The target, a ComN-like post-transcriptional regulator from Bacillaceae (possibly a single domain of it), had the sequence: MTAHPYERWHSTLYPFLVSKMEELQLLGYPEATTAEVWSYLLHKKWKKPKEDVFLHQLVQDVMSVSVSGYMTFLTVEAYKAPAFDLKGLT

The starting design, an 86-residue minibinder, had the sequence: MSEEQRRELERLERQERETLEQFSRDLEQLKEDFLRLMEEARRGGGPSPEEVEREYLKSVQEIRRVRLIFSRIMARMMRRVLRRSQ

Computed backbone of the complex, before any changes:
């Protein structure tokens, strides 16, 4: 399992992740978390990371996360996950 | 103010300082890139000198705007830590 090249930016970007999470919560998604925003960035937006990147470019990527893109990603990831019988899914 | 609050404020202040330093590093790198690209443009390579300057100024303005947004976010986070003592 190989760590994403941008993992080292998590702490630097964290204030922006919090801000984005709060935006999503205000828009009607109270269960949004910084971890989910971060996962979306790593697996979708930064699927092909660049070696030479500026902090301001990463910040723009975080701030540009749309509600629709975020929700589509979470929906797709839910369909890929193994079924959970523990919550009484019958 | 509790010891837990003081540690969190110190963490936020350190994070603010380090992040602002990184924005400063971005600005310095952009200046170095601008000077190199301008020299190439004057030799007839790549975009015109006017295009190089326009992209540089646009990038600097973007960093300054993002830095302002960051400062406002950090201030809000610090205020929230202080309010939790109430």
């Amino acid at each position: 399992m190989t760590a994403h090249p941008y993992e080292r930016w998590h702490s630097t970007l964290y204030p922006f992740l919090v801000s984005k999470m709060e935006e999503l919560q205000l828009l009607g998604y109270p269960e949004a978390t910084t971890a989910e925003v971060w996962s979306y960035l790593l697996h979708k937006k930064w699927k092909k990371p660049k070696e030479d990147v500026f902090l301001h470019q990463l910040v723009q990527d975080v701030m540009s996360v749309s509600v629709s893109g975020y929700m589509t990603f979470l929906t797709v990831e839910a369909y890929k996950a193994p079924a959970f019988d523990l919550k009484g899914l019958t | 103010m509790s010891e837990e609050q003081r540690r969190e404020l110190e963490r936020l202040e350190r994070q603010e300082r380090e992040t602002l330093e990184q924005f400063s590093r971005d600005l310095e790198q952009l200046k170095e890139d601008f000077l190199r690209l301008m020299e190439e443009a004057r030799r007839g390579g790549g975009p015109s000198p006017e295009e190089v300057e326009r992209e540089y100024l646009k990038s600097v303005q973007e960093i300054r705007r993002v830095r302002l947004i960051f400062s406002r976010i950090m201030a809000r986070m610090m205020r929230r830590v202080l309010r939790r003592s109430q």

The site was mostly helical and combined two stretches of the target. One ran from W9 to E22 and included P15 and F16, while the other comprised the loop residue F54 and the helical residues L55, H56, V59, Q60 and M63. Binder helix 1 lay against target W9, S11, T12, P15, F54 and L55, and helix 2 extended from target H56 and Q60 across F16 and P15 to E22. All structures and effects described here were computed, and none was confirmed by experiment.

## Round 1: F23W+D26W

The predicted effect of F23W+D26W was strongly negative. In binder helix 1, F23 had rested against target L55, while D26 had contacted target F54 and hydrogen-bonded to the L55 backbone. The variant could not be placed reliably, perhaps because the indole rings crowded this region or because the aspartate's bond was lost.

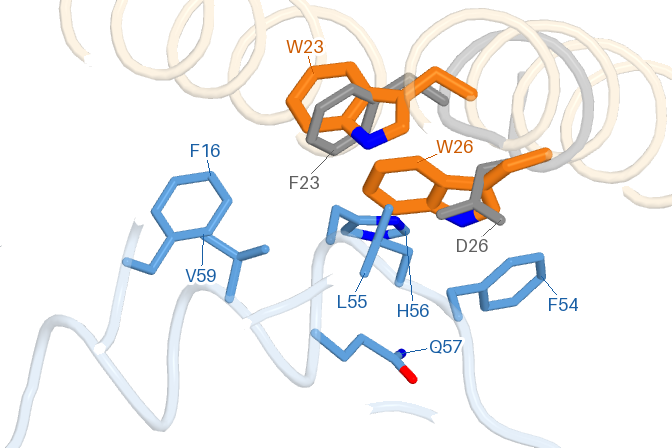
F23W+D26W overlaid on the parent pose near target F54, L55 and H56, with old side chains gray, new ones orange and target residues blue. Dashes in these pictures mark polar contacts in a single prediction; the text goes by what most predictions agree on, which may be fewer bonds.

## Round 2: I73W

I73W was predicted to be highly deleterious. The helix 2 isoleucine had fitted against target P15, F16 and S19, and with tryptophan no dependable binding mode emerged. This single mutation suggested that the patch had little room for a large, rigid ring.

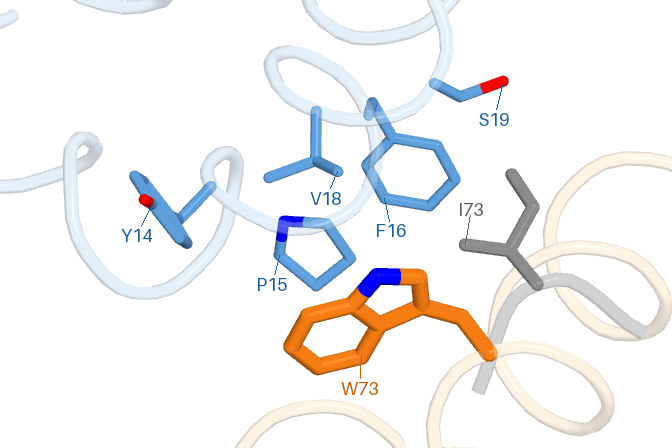
I73W beside target P15, F16 and S19.

## Round 3: Q15H+K58R

Predicted affinity was higher for Q15H+K58R, which became the parent sequence. In helix 1, Q15 had touched target P15 and hydrogen-bonded to the backbone of target S11. Histidine bonded to the target T12 backbone instead and lay against both T12 and P15, while binder V66 gained contact with target H56. Position 58 made no persistent contact as lysine or arginine, so the histidine, a flat ring that can also hydrogen-bond, was the likelier contributor, although it was not tested alone.

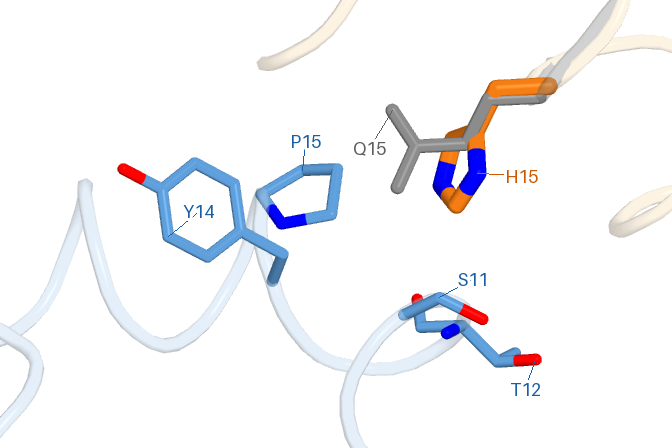
Q15H beside target S11, T12 and P15.

## Round 4: F23R+E62M+I63V+F70Y

F23R+E62M+I63V+F70Y was far inferior by the score and yielded no trustworthy complex. In the parent, binder F23 had contacted target L55 and H56, I63 had met H56, E62 had grazed H56 and Q60, and F70 had covered P15 and F16. Placing a charge or a hydroxyl against nonpolar surface may have been costly, but the mutations could not be separated.

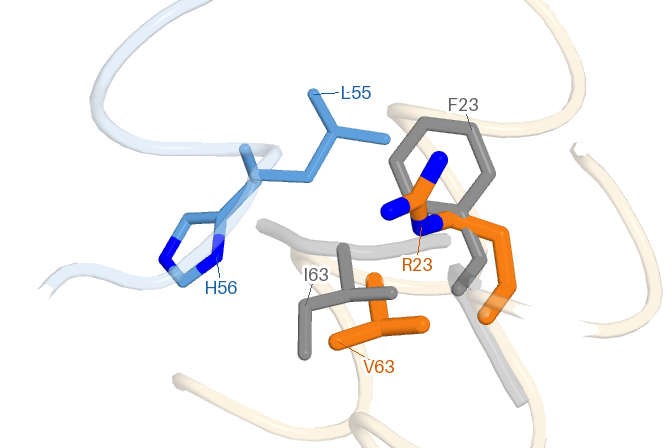
F23R and I63V overlaid on the parent pose near target L55 and H56.

## Round 5: E62Y+M74I

E62Y+M74I had a much lower predicted affinity. In helix 2, tyrosine turned a marginal contact with target H56 and Q60 into close packing and hydrogen-bonded to the Q60 backbone, while I74 retained the methionine's contact with target P15. Binder D26 also gained hydrogen bonds to target H56. However, binder V66 lost target H56 and binder I69 lost target M63, so the bulky ring may have gained its contacts at its neighbors' expense.

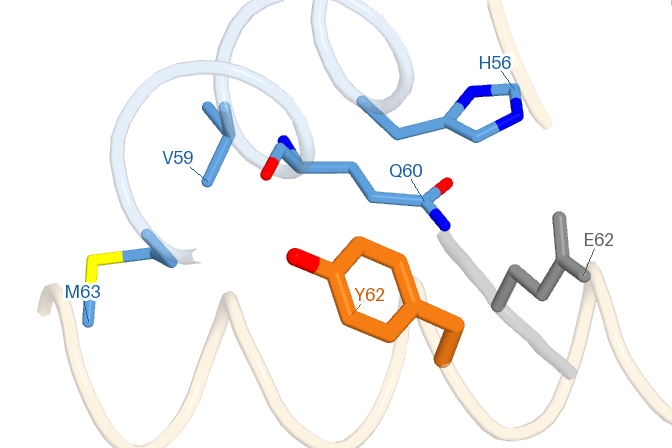
E62Y beside target H56, V59, Q60 and M63.

## Round 6: Q22I+Q29L+E62Q+I63T

Q22I+Q29L+E62Q+I63T was predicted to be neutral and was not retained. Binder I22 kept target L55 but gave up W9, L29 still met target F54, and T63 still met target H56. Binder Q62 lay against H56 and hydrogen-bonded to target Q60. Elsewhere, binder V66 gained target F16 and binder F23 lost H56. These gains and losses may have canceled out.

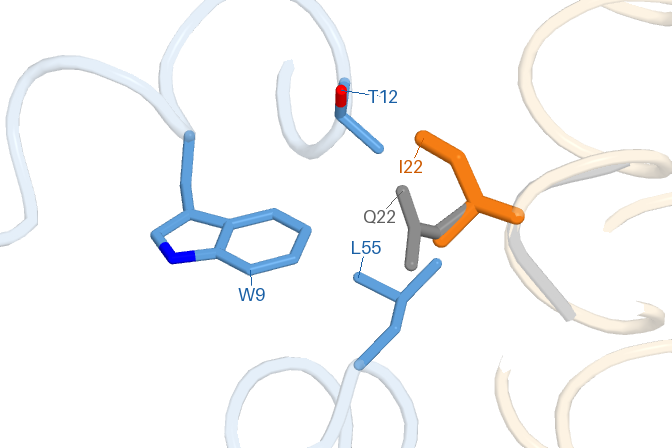
Q22I beside target W9, T12 and L55.

## Round 7: F70L

F70L was predicted to be beneficial and was carried forward. The helix 2 phenylalanine had touched target P15 and F16, whereas leucine touched only F16, which binder I69 now reached as well. A smaller, still hydrophobic side chain may have allowed the helix to settle more comfortably around the target's ring.

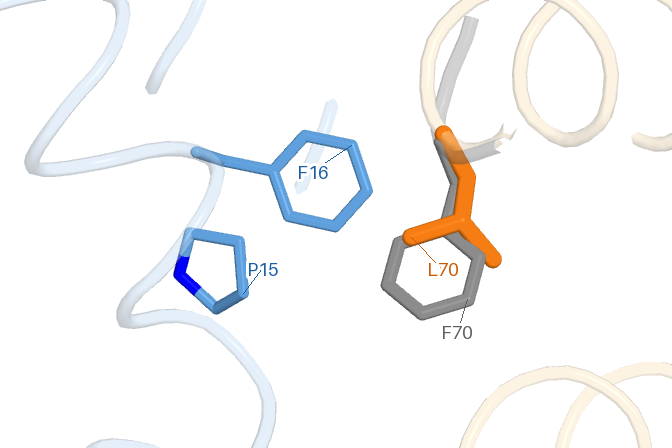
F70L beside target P15 and F16.

## Round 8: D33N+E62G+I63V+V66A

D33N+E62G+I63V+V66A was superior by the score and became the parent sequence. In helix 2, G62 kept only a faint contact with target H56, but V63 still met H56 and A66 still met both H56 and target V59. In helix 1, position 33 remained at the fringe of target F54. Less bulk around H56 plausibly allowed a closer approach, though no individual mutation could be credited.

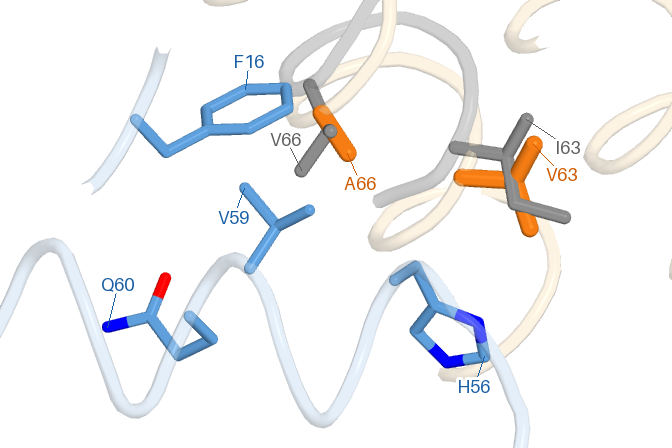
I63V and V66A near target F16, H56, V59 and Q60.

## Round 9: D26K+V63Y

For D26K+V63Y, the predicted effect was severely negative, and the binder's placement became uncertain. Lysine reversed the charge beside target F54 and could not accept a hydrogen bond from the target L55 backbone as aspartate could. Tyrosine added bulk where valine had met target H56. Either change could have been responsible.

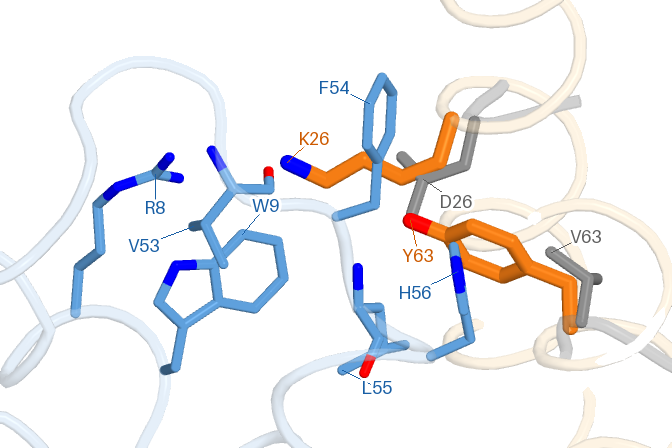
D26K+V63Y overlaid on the parent pose near target F54, L55 and H56.

## Round 10: S59K

S59K lowered the predicted affinity. Serine and lysine at this helix 2 position both only brushed target H56. Binder F23 gained contact with target V59, and binder D26 formed hydrogen bonds to the side chain and backbone of H56. These contacts did not explain the decline.

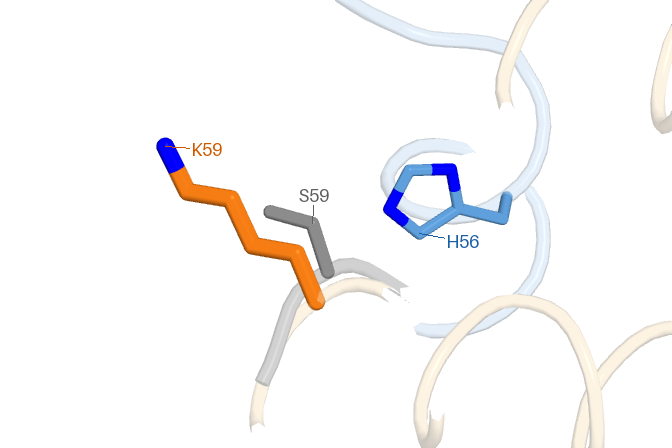
S59K beside target H56.

## Round 11: Q22L+R25Q

Q22L+R25Q left predicted affinity essentially unchanged, and the parent was kept. In helix 1, leucine retained the glutamine's contact with target L55 but lost W9, and position 25 had no lasting contact before or after. Binder F23 reached target V59, while D26 gained packing with L55 and a bond to the target H56 backbone. As in round 6, the W9 contact appeared dispensable.

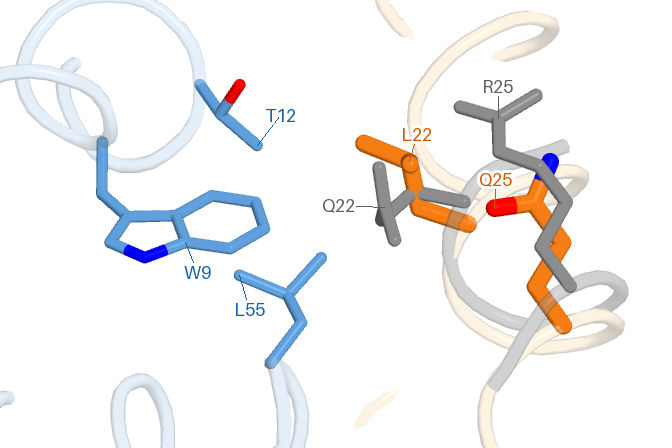
Q22L+R25Q near target W9, T12 and L55.

## Round 12: Q22K+F23Y+Q29E+M77V

Q22K+F23Y+Q29E+M77V was predicted to be strongly deleterious, with no credible binding mode. It put charges where binder Q22 had met target W9 and L55 and where Q29 had met target F54. It also added a hydroxyl to the ring facing target L55 and H56 and shortened the helix 2 side chain over target P15 and V18. Greater polarity against nonpolar surface was one possible cause.

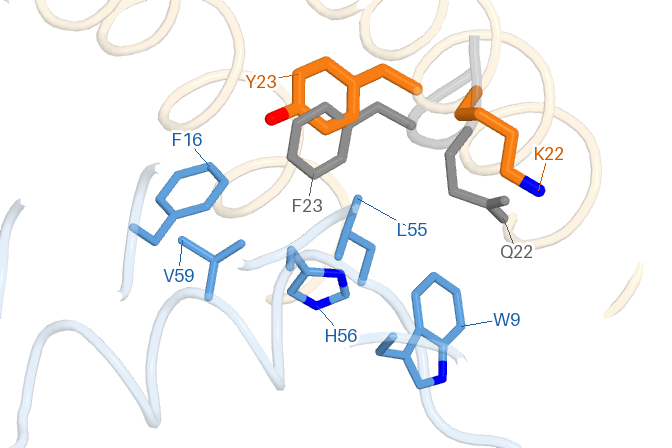
Q22K and F23Y overlaid on the parent pose near target W9, L55 and H56.

## Round 13: Q22Y+L30V+I73E+M77F

Predicted affinity fell sharply with Q22Y+L30V+I73E+M77F. Binder Y22, V30 and F77 preserved their predecessors' contacts, and F23 and D26 gained contacts with target V59 and H56, respectively. Binder E73 hydrogen-bonded to target S19, but it lost the isoleucine's packing against target P15 and F16 and brought a negative charge close to target E22. Lost hydrophobic contact and repulsion made I73E the most plausible cause, although it was not isolated.

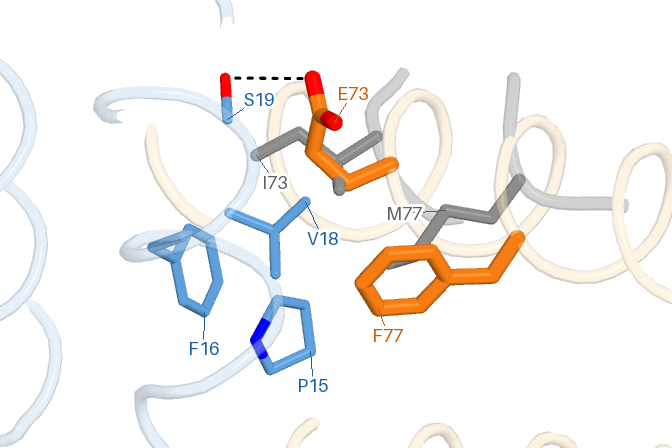
I73E and M77F near target P15, F16, V18 and S19.

## Round 14: F23R+D26L+R65S+L70V

By the score, F23R+D26L+R65S+L70V was greatly inferior, and its pose was unreliable. Arginine replaced the ring against target L55 and H56, and leucine removed the side chain able to hydrogen-bond to the L55 backbone. Valine shortened the side chain facing target F16, whereas binder R65 had only skimmed target Q60. The polar and nonpolar roles of binder positions 23 and 26 had been swapped, which probably suited neither.

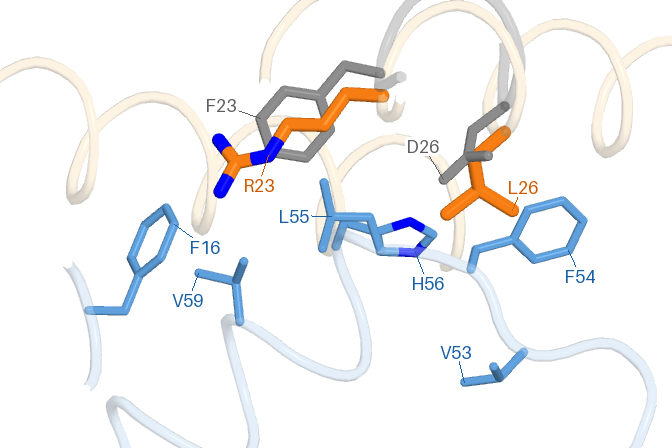
F23R and D26L overlaid on the parent pose near target F54, L55 and H56.

## Round 15: L30W+V63G+L70A+M74I

L30W+V63G+L70A+M74I had a large negative predicted effect and left the complex poorly defined. The side chain against target F54 grew, those against target H56 and F16 were largely removed, and the one against target P15 became branched. Trimming at binder positions 63 and 70 may have gone too far, though crowding by tryptophan was also possible.

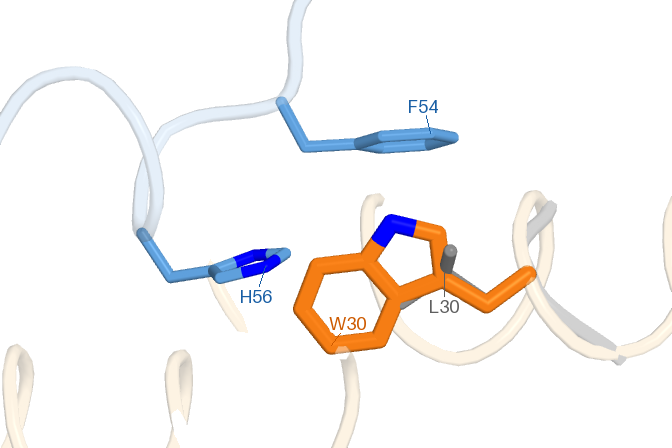
L30W overlaid on the parent pose near target F54 and H56.

## Round 16: L70R

L70R was predicted to be very deleterious. Leucine had rested against target F16, and with arginine no convincing complex was obtained. Since nothing else was mutated, the result suggested that this hydrophobic spot could not accommodate a long, charged side chain.

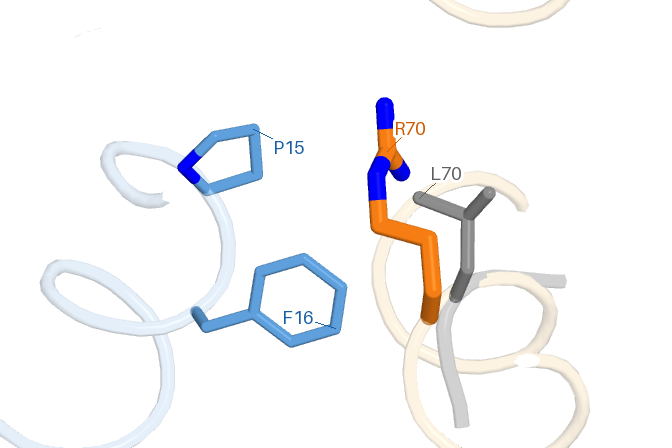
L70R overlaid on the parent pose near target P15 and F16.

## Round 17: Q22L+L30P+A66S+L70M

Predicted affinity was lower for Q22L+L30P+A66S+L70M. Binder S66 kept target H56 and V59 and added a hydrogen bond to the H56 backbone, M70 kept target F16, and P30 kept target F54. Position 22 lost target W9, and binder F23 and D26 gained the same contacts as in round 11. Binder Q29, however, lost F54. Proline disrupts helical hydrogen bonding and may have distorted helix 1, but its effect was not tested separately.

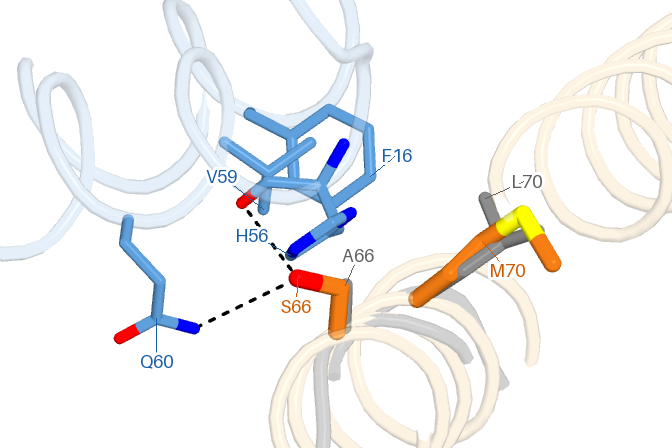
A66S and L70M near target F16, H56 and V59.

## Round 18: R72I

R72I was neutral by the score and was not adopted. Neither side chain at this helix 2 position made sustained contact with the target, which probably explained why exchanging a charge for a hydrophobic group mattered so little.

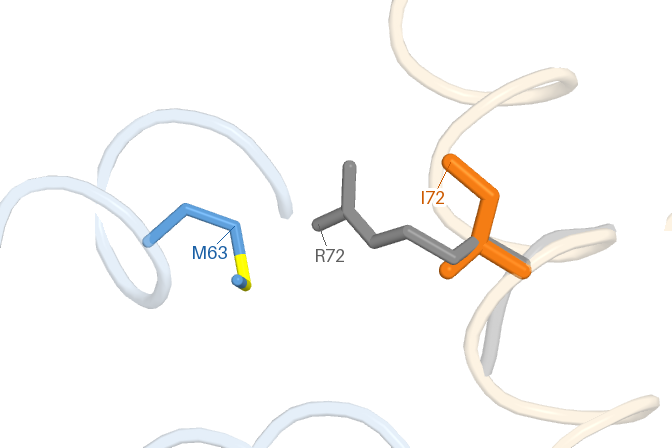
R72I shown with target M63.

## Round 19: F23Y+D26E+L30F+I73G

F23Y+D26E+L30F+I73G gave a far lower predicted affinity and no well-defined pose. Binder positions 23, 26 and 30, which had lined target F54, L55 and H56, all grew larger, while glycine removed the side chain covering target P15, F16 and S19. Both ends of the interface were probably disturbed, so the retained charge at position 26 could not be judged alone.

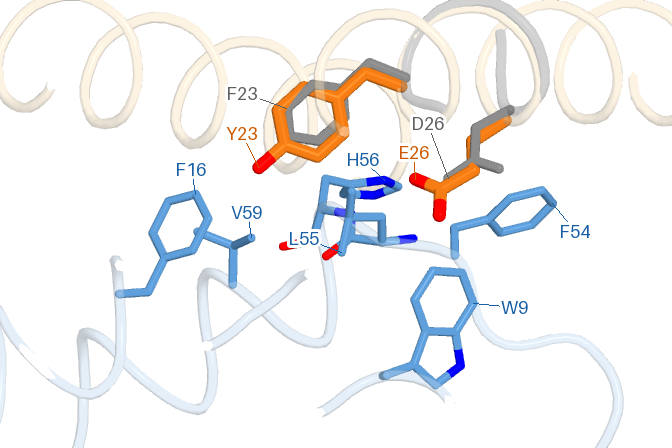
F23Y and D26E overlaid on the parent pose near target F54, L55 and H56.

## The resulting design

The best design overall came from round 8 and carried Q15H+D33N+K58R+E62G+I63V+V66A+F70L. It was far superior to the starting design by the score, and its interface was predicted with confidence.

Its sequence was: MSEEQRRELERLERHERETLEQFSRDLEQLKENFLRLMEEARRGGGPSPEEVEREYLRSVQGVRRARLILSRIMARMMRRVLRRSQ

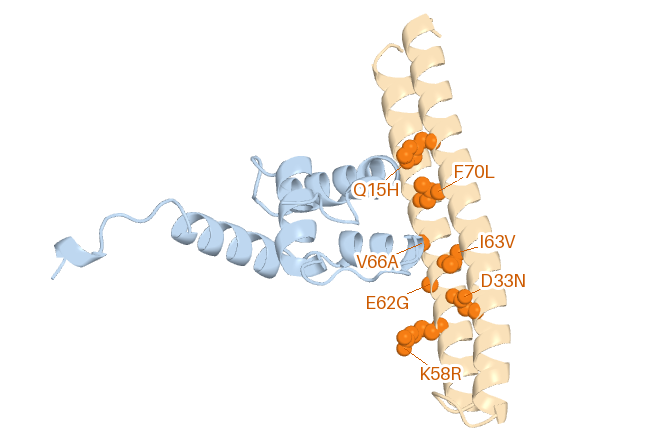
The whole final complex, with the target pale blue, the binder pale orange and side chains differing from the start shown as orange spheres.

The predictions favored medium-sized hydrophobic side chains over target P15, F16 and V18, supplied by binder I69, L70, I73, M74 and M77. The firmest evidence came from single mutations, in which leucine surpassed phenylalanine and arginine at position 70 and isoleucine surpassed tryptophan at 73. At the edges of this patch, binder H15 hydrogen-bonded to the target T12 backbone, and binder R76 and R80 formed salt bridges with target E22, although these arginines were never varied.

Around target H56 and V59, the predictions favored small residues, with binder G62, V63 and A66 arriving as a group. Along target F54 and L55, they favored keeping the aromatic F23, the hydrogen-bonding D26 and the aliphatic L30. Every variant altering these was inferior, though always with other mutations present. Binder positions 22 and 72 appeared more tolerant.

The predictions argued against large rings or charges in the hydrophobic patch and, less directly, against an acid near target E22, added bulk beside target H56 and proline within helix 1. Extra hydrogen bonds to H56 never accompanied an improvement, suggesting that a close, uncrowded fit mattered more on this target than additional contacts.